Scientist: The target is kinesin light chain from leotiomyceta: MDWRNDNIAVWGACLGLGNLYFDQGKLKEAEEMYQRALAGYKKALGPDHTSTMNTVNNLGNLYSVQGKLKAAEAIYKRALAGKEKALGPDHTLTLNTVNNLGNLYSDQGKLKAAEAMYQRALAGYEKALGTENPKIRIRWNSRSSS

The starting minibinder is: SRRERLIAEWKRGVEDITAGFNVEFGYLQAKLADLQARGASKEAIAETKNQMVQATEDLLADYDKLTAKYEKLLAQ

In silico complex, binder last:
């Protein structure tokens, strides 16, 4: 049994350092911190926890900026599967990952794939918001902020 | 037991270094937000971000050192 198993505050700091390095353009250092945070969060909280999945999503963003598009796609798909399981297919955090896949496909020139992702995200937001508050119909931007 | 005592000591040490980090980093986050809201110079903002990097690197180095110490003690 790993006696170090419950130090989640350290992994949050590690994730934060990854974000700081990313903002500074230190992409290798950012990747190292995100990988370390991911390993720690997986052990402490499990692979499907939102902290784990948010860390996975940040790795996807990093790989996309590095032009590692195959790696970015793989990791976004992993984050999407985890969020669908943990939160459901129409949860806003799930739909943010769907939008990130759309942006990735658009950057690759895969416009049909991008459109499919954007249409899925739009439909999901309409279900989540229209059911609860039909007066608010958000014209969702095809790009989301990270 | 000796094992239980050593693990408790390690956990206390992690809590101590984390508490110190949270105070320092919280101050730096508030300072950064204030500088950005006031439109401070790029140099002042970058200096504060560098301090945040240093504080976090120091925490992780302290964590690694502490963990290595107790790994060694637990292996004896």
């Amino acid at each position: 049994m790993d006696w170090r198993n419950d130090n989640i505050a350290v992994w949050g700091a590690c994730l934060g350092l990854g974000n700081l390095y990313f903002d500074q353009g230190k992409l290798k250092e950012a990747e190292e911190m995100y990988q370390r945070a991911l390993a720690g969060y997986k052990k402490a909280l499990g692979p499907d926890h939102t902290s784990t999945m948010n860390t996975v999503n940040n790795l996807g963003n990093l790989y996309s900026v590095q032009g590692k598009l195959k790696a970015a796609e793989a990791i976004y798909k992993r984050a999407l599967a985890g969020k669908e399981k943990a939160l459901g297919p129409d949860h806003t955090l799930t739909l943010n990952t769907v939008n990130n896949l759309g942006n990735l496909y658009s950057d690759q020139g895969k416009l049909k794939a991008a459109e499919a992702m954007y249409q899925r995200a739009l439909a999901g937001y309409e279900k989540a918001l229209g059911t609860e508050n039909p007066k608010i119909r958000i014209r969702w931007n095809s790009r989301s902020s990270s | 037991s000796r094992r239980e005592r050593l693990i408790a000591e390690w956990k206390r040490g992690v809590e101590d270094i984390t508490a110190g980090f949270n105070v320092e980093f919280g101050y730096l986050q508030a300072k950064l937000a204030d500088l950005q809201a006031r439109g401070a110079s790029k140099e002042a903002i970058a200096e504060t971000k560098n301090q945040m990097v240093q504080a976090t690197e120091d925490l992780l180095a302290d964590y690694d050192k502490l963990t290595a110490k107790y790994e060694k003690l637990l292996a004896q």

Colleague: None of these binders has been made or assayed, so every structure and outcome is a prediction.

Scientist: The first step is p.Leu60Met/p.Glu71Met/p.Leu74Lys. In the binder's second helix, Leu60 rests on target Cys14, Glu71 and Leu74 touch target Trp3, and Glu71 forms a salt bridge with target Arg4. What happens?

Colleague: The variant is predicted to bind more weakly. Met60 reaches target Val10, Cys14 and Arg36, but the other two new residues lose their partners, as do binder Ile7 and Thr67. Losses around target Trp3 and Arg4 probably outweigh the gain.

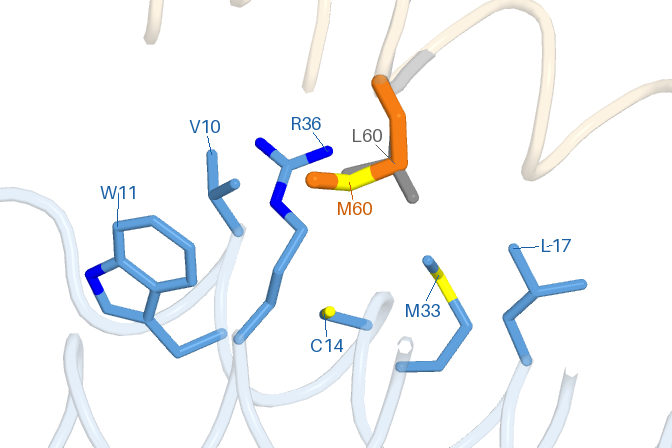
The p.Leu60Met edit near target Val10, Cys14 and Arg36, with the old side chain gray, the new one orange and target residues blue. Here and below, any dashes link polar atoms that lie close in one sampled model; the description keeps to bonds found in a majority of the models.

Scientist: What about p.Arg3Leu/p.Phe21Glu/p.Glu57Asp? Binder Arg3 grazes target Met1 and Trp3, Phe21 covers target Ala13, and Glu57 lies against target Leu17 while hydrogen-bonding to target Tyr21.

Colleague: It is far less likely to bind, by the model, and no reliable complex emerges. A charge facing a nonpolar patch and a shorter reach toward target Tyr21 could both contribute.

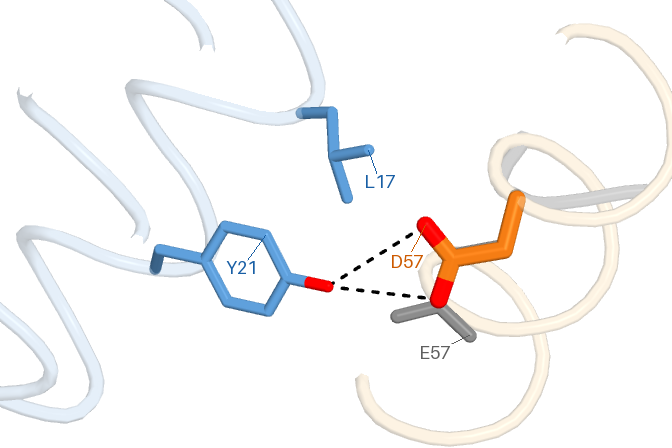
The p.Glu57Asp edit beside target Leu17 and Tyr21.

Scientist: And p.Lys11Ala/p.Phe21Gln/p.Leu60Val? Binder Lys11 pairs with target Asp6, while Phe21 and Leu60 meet target Ala13 and Cys14.

Colleague: That is inferior by the score. Ala11 and Gln21 hold nothing steadily, and Val60 only skims the target. New packing elsewhere, including binder Leu59 on target Ala13, apparently cannot replace the lost salt bridge and hydrophobic coverage.

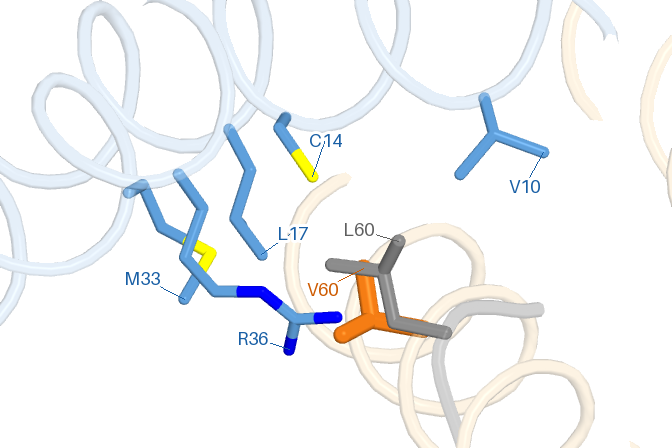
The p.Leu60Val edit near target Cys14, Leu17, Met33 and Arg36.

Scientist: How does p.Ile7Lys fare? This first-helix isoleucine leans on target Trp3.

Colleague: It is about level by the score, so the starting design remains the incumbent. Lys7 still meets that ring, plausibly through its hydrocarbon stem, though binder Lys11 loses its salt bridge.

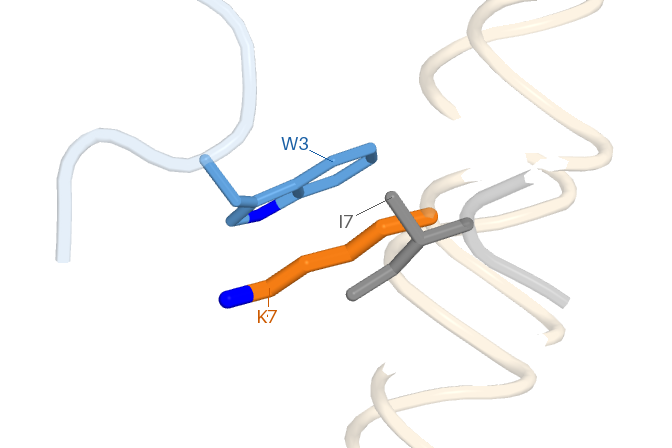
The p.Ile7Lys edit beside target Trp3.

Scientist: Next is p.Arg3His/p.Thr56Pro/p.Leu60Gln. Binder Arg3 is peripheral, Thr56 sits against target Ala13 and Leu17, and Leu60 against target Cys14.

Colleague: By the model, this is much less likely to bind, with no dependable placement on the target. Proline may disrupt the second helix, and glutamine brings a polar group to a nonpolar contact, but their effects cannot be separated.

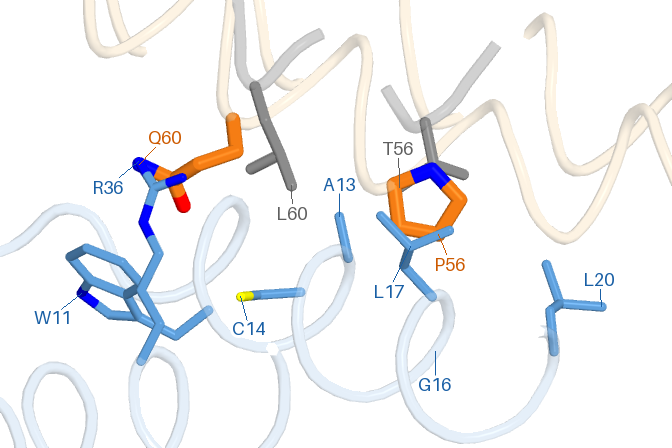
The p.Thr56Pro/p.Leu60Gln edits, overlaid on the earlier pose, near target Ala13, Cys14 and Leu17.

Scientist: What does p.Glu15Arg do? This first-helix glutamate has no lasting target contact.

Colleague: The design is predicted to bind more tightly and becomes the incumbent. Arg15 forms a salt bridge with target Asp6, so the likely benefit is replacing a like charge with an opposite one.

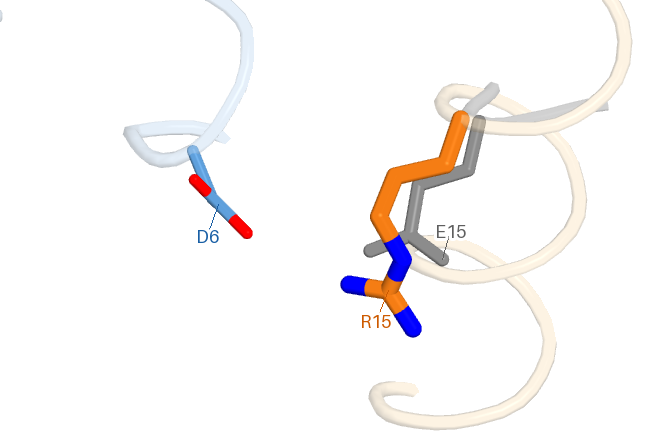
The p.Glu15Arg edit beside target Asp6.

Scientist: Then comes p.Val14Met/p.Val53Glu/p.Glu71Thr. Binder Val14 brushes target Asp6 and Val10, Val53 nestles among target Leu17, Leu20 and Tyr21, and Glu71 holds target Trp3 and Arg4.

Colleague: It is far inferior by the score and has no convincing bound arrangement. I suspect the cost of burying Glu53 among hydrophobic side chains, although Thr71 also gives up the charge that pairs with target Arg4.

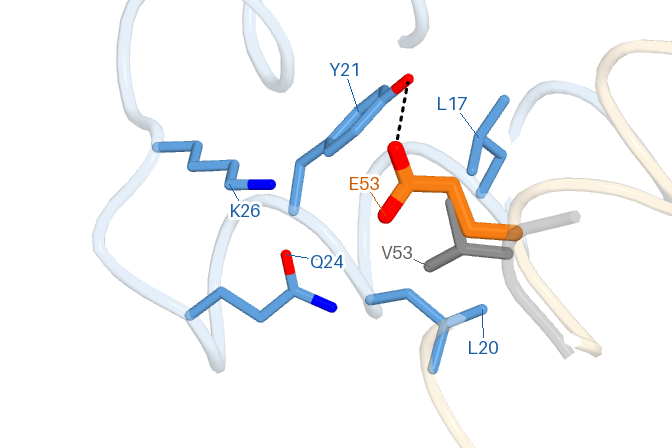
The p.Val53Glu edit among target Leu17, Leu20 and Tyr21.

Scientist: And p.Met52Asp alone? The methionine lies against target Leu20.

Colleague: Weaker binding is predicted. Asp52 still touches that leucine, but a carboxylate is probably a poor partner for it. Binder Trp10 and Tyr63 also lose interactions with target Asn7, and Val53 with target Tyr21.

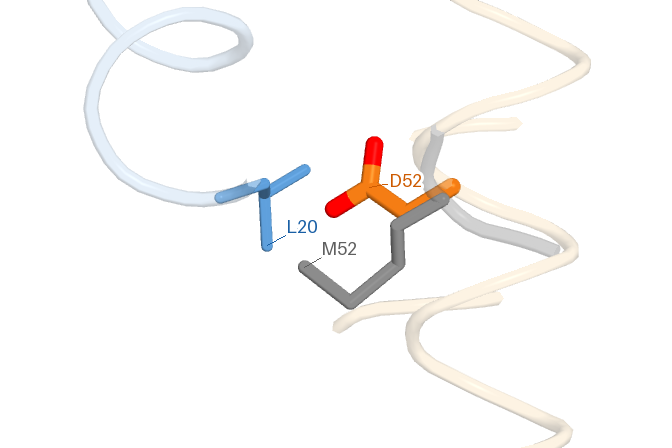
The p.Met52Asp edit beside target Leu20.

Scientist: What of p.Val14Ile/p.Arg15Ile/p.Glu71Asp? Binder Val14 makes only glancing contact, Arg15 pairs with target Asp6, and Glu71 with target Arg4.

Colleague: It is predicted to bind much more weakly. Asp71 keeps its salt bridge and adds a hydrogen bond to target Trp3, while Ile14 remains marginal. Neither Ile15 nor binder Lys11 now holds target Asp6, which may explain part of the drop.

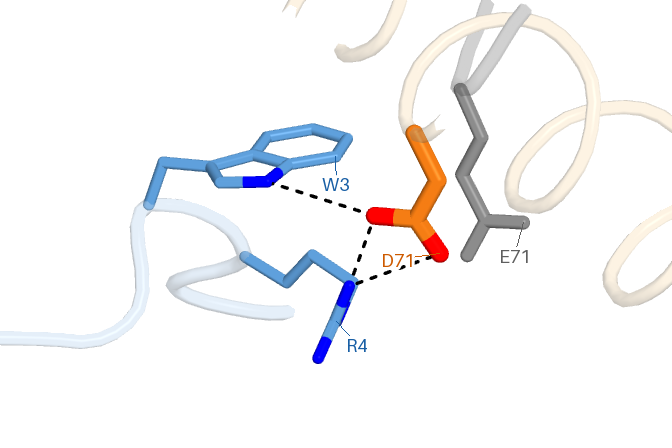
The p.Glu71Asp edit beside target Trp3 and Arg4.

Scientist: Consider p.Trp10Phe/p.Tyr70Phe/p.Leu74Ala. All three original residues touch target Trp3, and Trp10 also reaches target Arg4 and Asn7.

Colleague: It is about as likely to bind, by the model, so the incumbent stays. Ala74 loses contact, but both phenylalanines retain target Trp3, and Phe70 adds target Met1. Aromatic rings may be enough to keep that tryptophan covered.

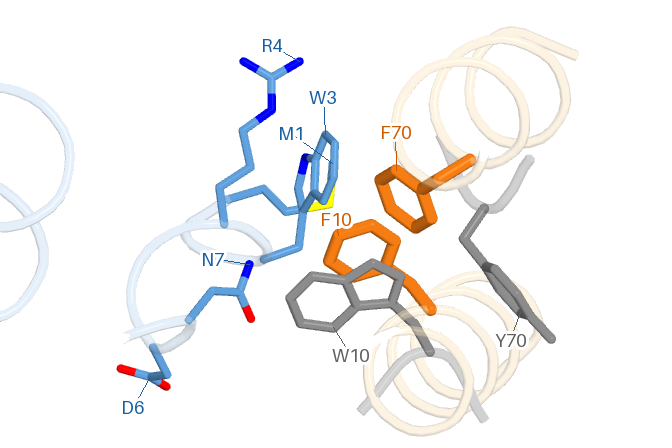
The p.Trp10Phe/p.Tyr70Phe edits near target Met1, Trp3, Arg4 and Asn7.

Scientist: How about p.Lys49Trp? In the incumbent, this second-helix lysine forms a salt bridge with target Asp23.

Colleague: The variant is far inferior by the score. Trp49 lies against target Leu20, Tyr21 and Gln24, but the salt bridge goes, along with hydrogen bonds from binder Asn50 to target Gln24 and binder Tyr63 to target Asn7. Added bulk seems a poor trade for those polar links.

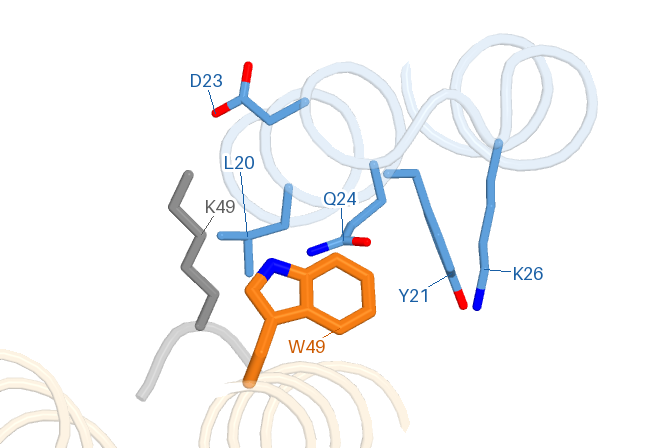
The p.Lys49Trp edit near target Leu20, Tyr21, Asp23 and Gln24.

Scientist: Next is p.Trp10Phe/p.Val14Phe/p.Leu59Tyr. Binder Trp10 spans target Trp3, Arg4 and Asn7, Val14 grazes target Asp6 and Val10, and Leu59 just reaches target Ala13.

Colleague: This is more likely to bind, by the model, and all three edits carry forward. Phe10 keeps target Trp3, Phe14 settles on target Asn7, and Tyr59 on target Ala13. Larger rings at binder positions 14 and 59 may fill loose spaces, though neither edit is isolated.

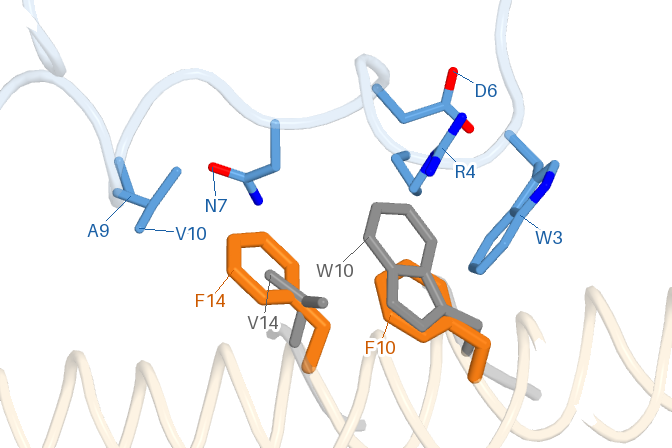
The p.Trp10Phe/p.Val14Phe edits near target Trp3, Asn7 and Val10.

Scientist: And p.Val23Ala, at a first-helix position with no stable target contact?

Colleague: Predicted binding is essentially unchanged, and the edit is not kept. Ala23 has no steady partner either, which probably explains the indifference.

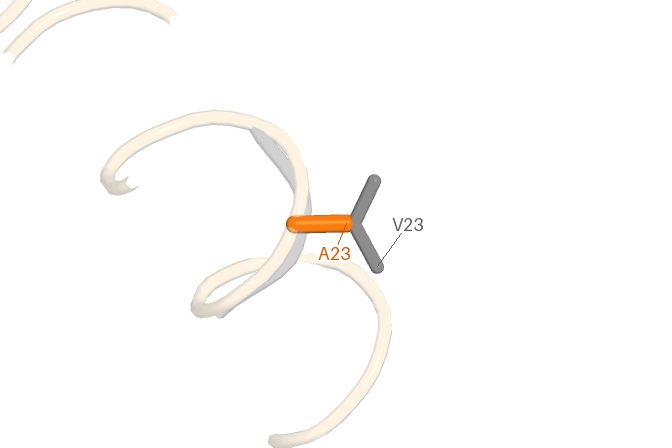
The p.Val23Ala edit, with no target residue near enough to draw.

Scientist: What follows from p.Lys11Arg/p.Gly13Lys/p.Phe25Val? Binder Lys11 pairs with target Asp6, while Gly13 and Phe25 have no steady target contact in the incumbent.

Colleague: It is comparable by the score, so the incumbent stands. Arg11 only brushes target Trp3 and Asp6, and the other two remain unengaged. New packing of binder Phe10 on target Arg4 and Phe14 on target Val10 may offset the lost bridge.

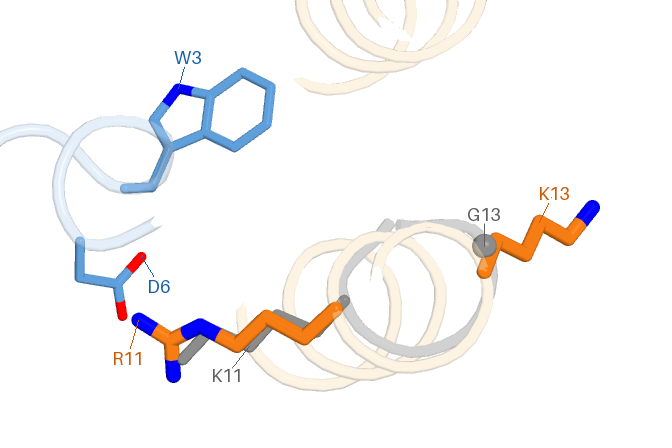
The p.Lys11Arg/p.Gly13Lys edits with target Trp3 and Asp6.

Scientist: Now take p.Ala8Arg/p.Ala30Gly/p.Thr67Ser. Neither alanine engages the target, and binder Thr67 now scarcely reaches target Trp3.

Colleague: The result is superior by the score and becomes the incumbent. Ser67 hydrogen-bonds to target Arg4, and binder Phe10 gains packing on the same arginine. That could account for the gain, but Arg8 and Gly30 may act indirectly despite lacking steady contacts.

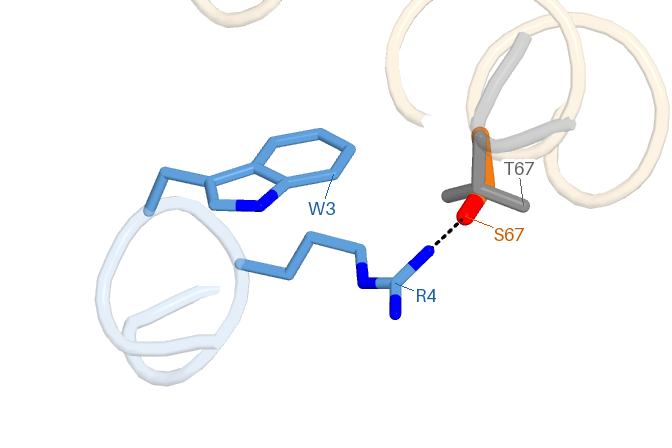
The p.Thr67Ser edit beside target Trp3 and Arg4.

Scientist: What about p.Met52Lys/p.Asp64Lys/p.Ser67Tyr? Binder Met52 now skims target Leu20, Asp64 pairs with target Arg36, and Ser67 bonds to target Arg4.

Colleague: Much weaker binding is predicted. Lys52 rests on target Leu20 and Tyr67 on target Trp3 and Arg4, but the salt bridges from binder positions 64 and 71 disappear. Lys64 may repel target Arg36, while Tyr67 may crowd other partners away from target Arg4.

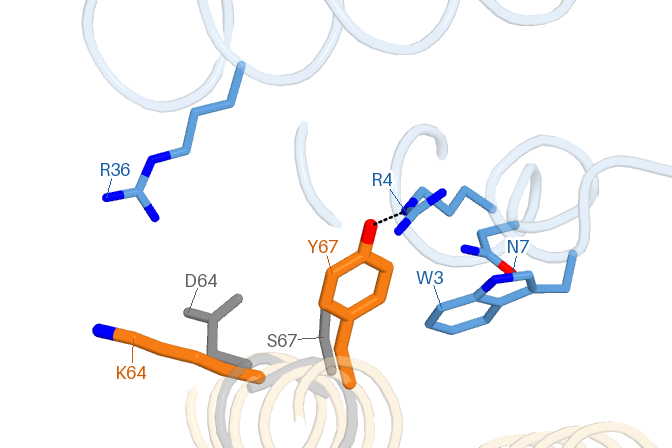
The p.Asp64Lys/p.Ser67Tyr edits near target Trp3, Arg4 and Arg36.

Scientist: And p.Phe10Leu/p.Tyr63Arg/p.Glu71Val? Binder Phe10 covers target Trp3, Arg4 and Asn7. Tyr63 hydrogen-bonds to target Asn7 and touches target Val10, and Glu71 pairs with target Arg4.

Colleague: By the model, it is far less likely to bind. Leu10 retains only target Trp3, Arg63 only target Val10, and Val71 cannot form a salt bridge. Binder Asp64 loses its bridge too, so the damage probably has several sources.

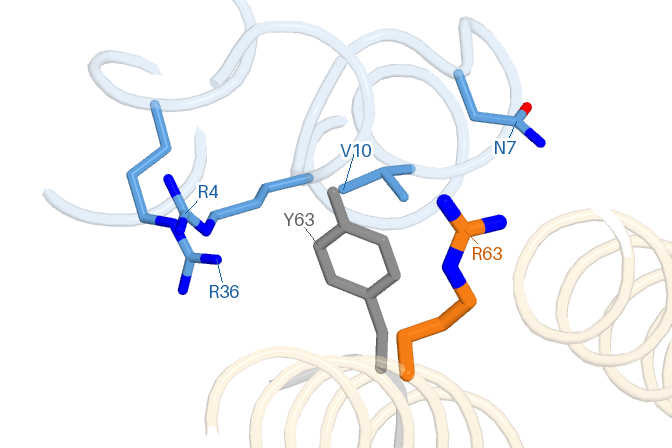
The p.Tyr63Arg edit near target Asn7, Val10 and Arg36.

Scientist: How does p.Lys11Tyr/p.Phe14Arg/p.Leu60Pro fare? Binder Lys11 now grazes target Trp3 and Asp6, Phe14 covers target Asn7 and Val10, and Leu60 meets target Cys14.

Colleague: It is greatly inferior by the score, with no trustworthy complex to inspect. Proline plausibly distorts the second helix, and Arg14 replaces aromatic packing with a charge.

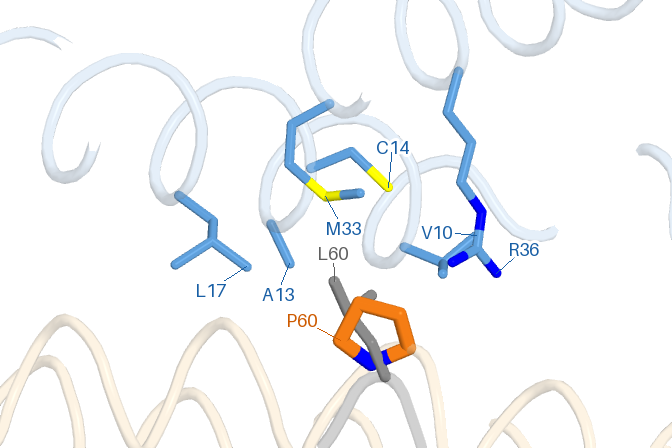
The p.Leu60Pro edit, overlaid on the earlier pose, near target Val10, Cys14 and Leu17.

Scientist: Which design is best overall?

Colleague: The incumbent carrying p.Ala8Arg/p.Trp10Phe/p.Val14Phe/p.Glu15Arg/p.Ala30Gly/p.Leu59Tyr/p.Thr67Ser. It is far superior to the start by the score, and its interface is confidently predicted.

Its sequence is: SRRERLIREFKRGFRDITAGFNVEFGYLQGKLADLQARGASKEAIAETKNQMVQATEDYLADYDKLSAKYEKLLAQ

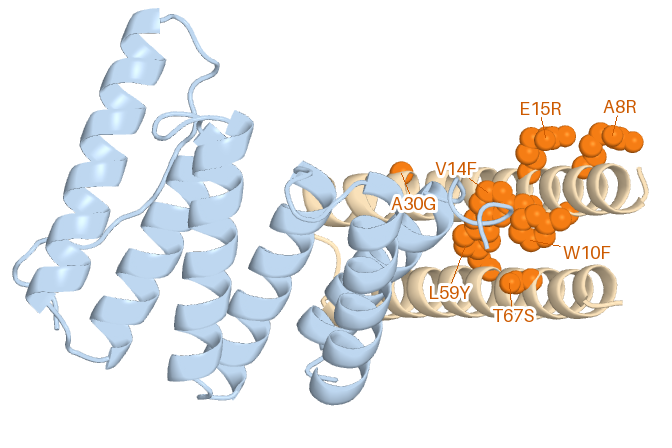
The whole final complex, with the target pale blue, the binder pale orange and side chains that differ from the start as orange spheres.

Scientist: So what does this target want from a binder?

Colleague: The predictions favor an intact second helix with a largely nonpolar center. Binder Val53, Thr56, Tyr59 and Leu60 cover target Val10, Ala13, Cys14, Leu17 and Leu20. At the target's loop, aromatic binder residues 10, 14 and 63 surround target Asn7, while binder Ile7, Phe10, Tyr70 and Leu74 gather around target Trp3, where some substitution is tolerated.

Around that center, they favor matched polar partners. Binder Lys49, Asp64 and Glu71 pair with target Asp23, Arg36 and Arg4, respectively, and binder Asn50, Glu57, Tyr63 and Ser67 hydrogen-bond to target Gln24, Tyr21, Asn7 and Arg4. Arginine at binder position 15 is the only gain shown by a lone edit, although its bridge to target Asp6 is not among the final design's steady contacts.

The predictions disfavor aspartate at binder position 52 and tryptophan at 49. With less certainty, because the edits come in groups, they also argue against proline at binder positions 56 or 60, charge at 53 or 63, and charge reversal at 64.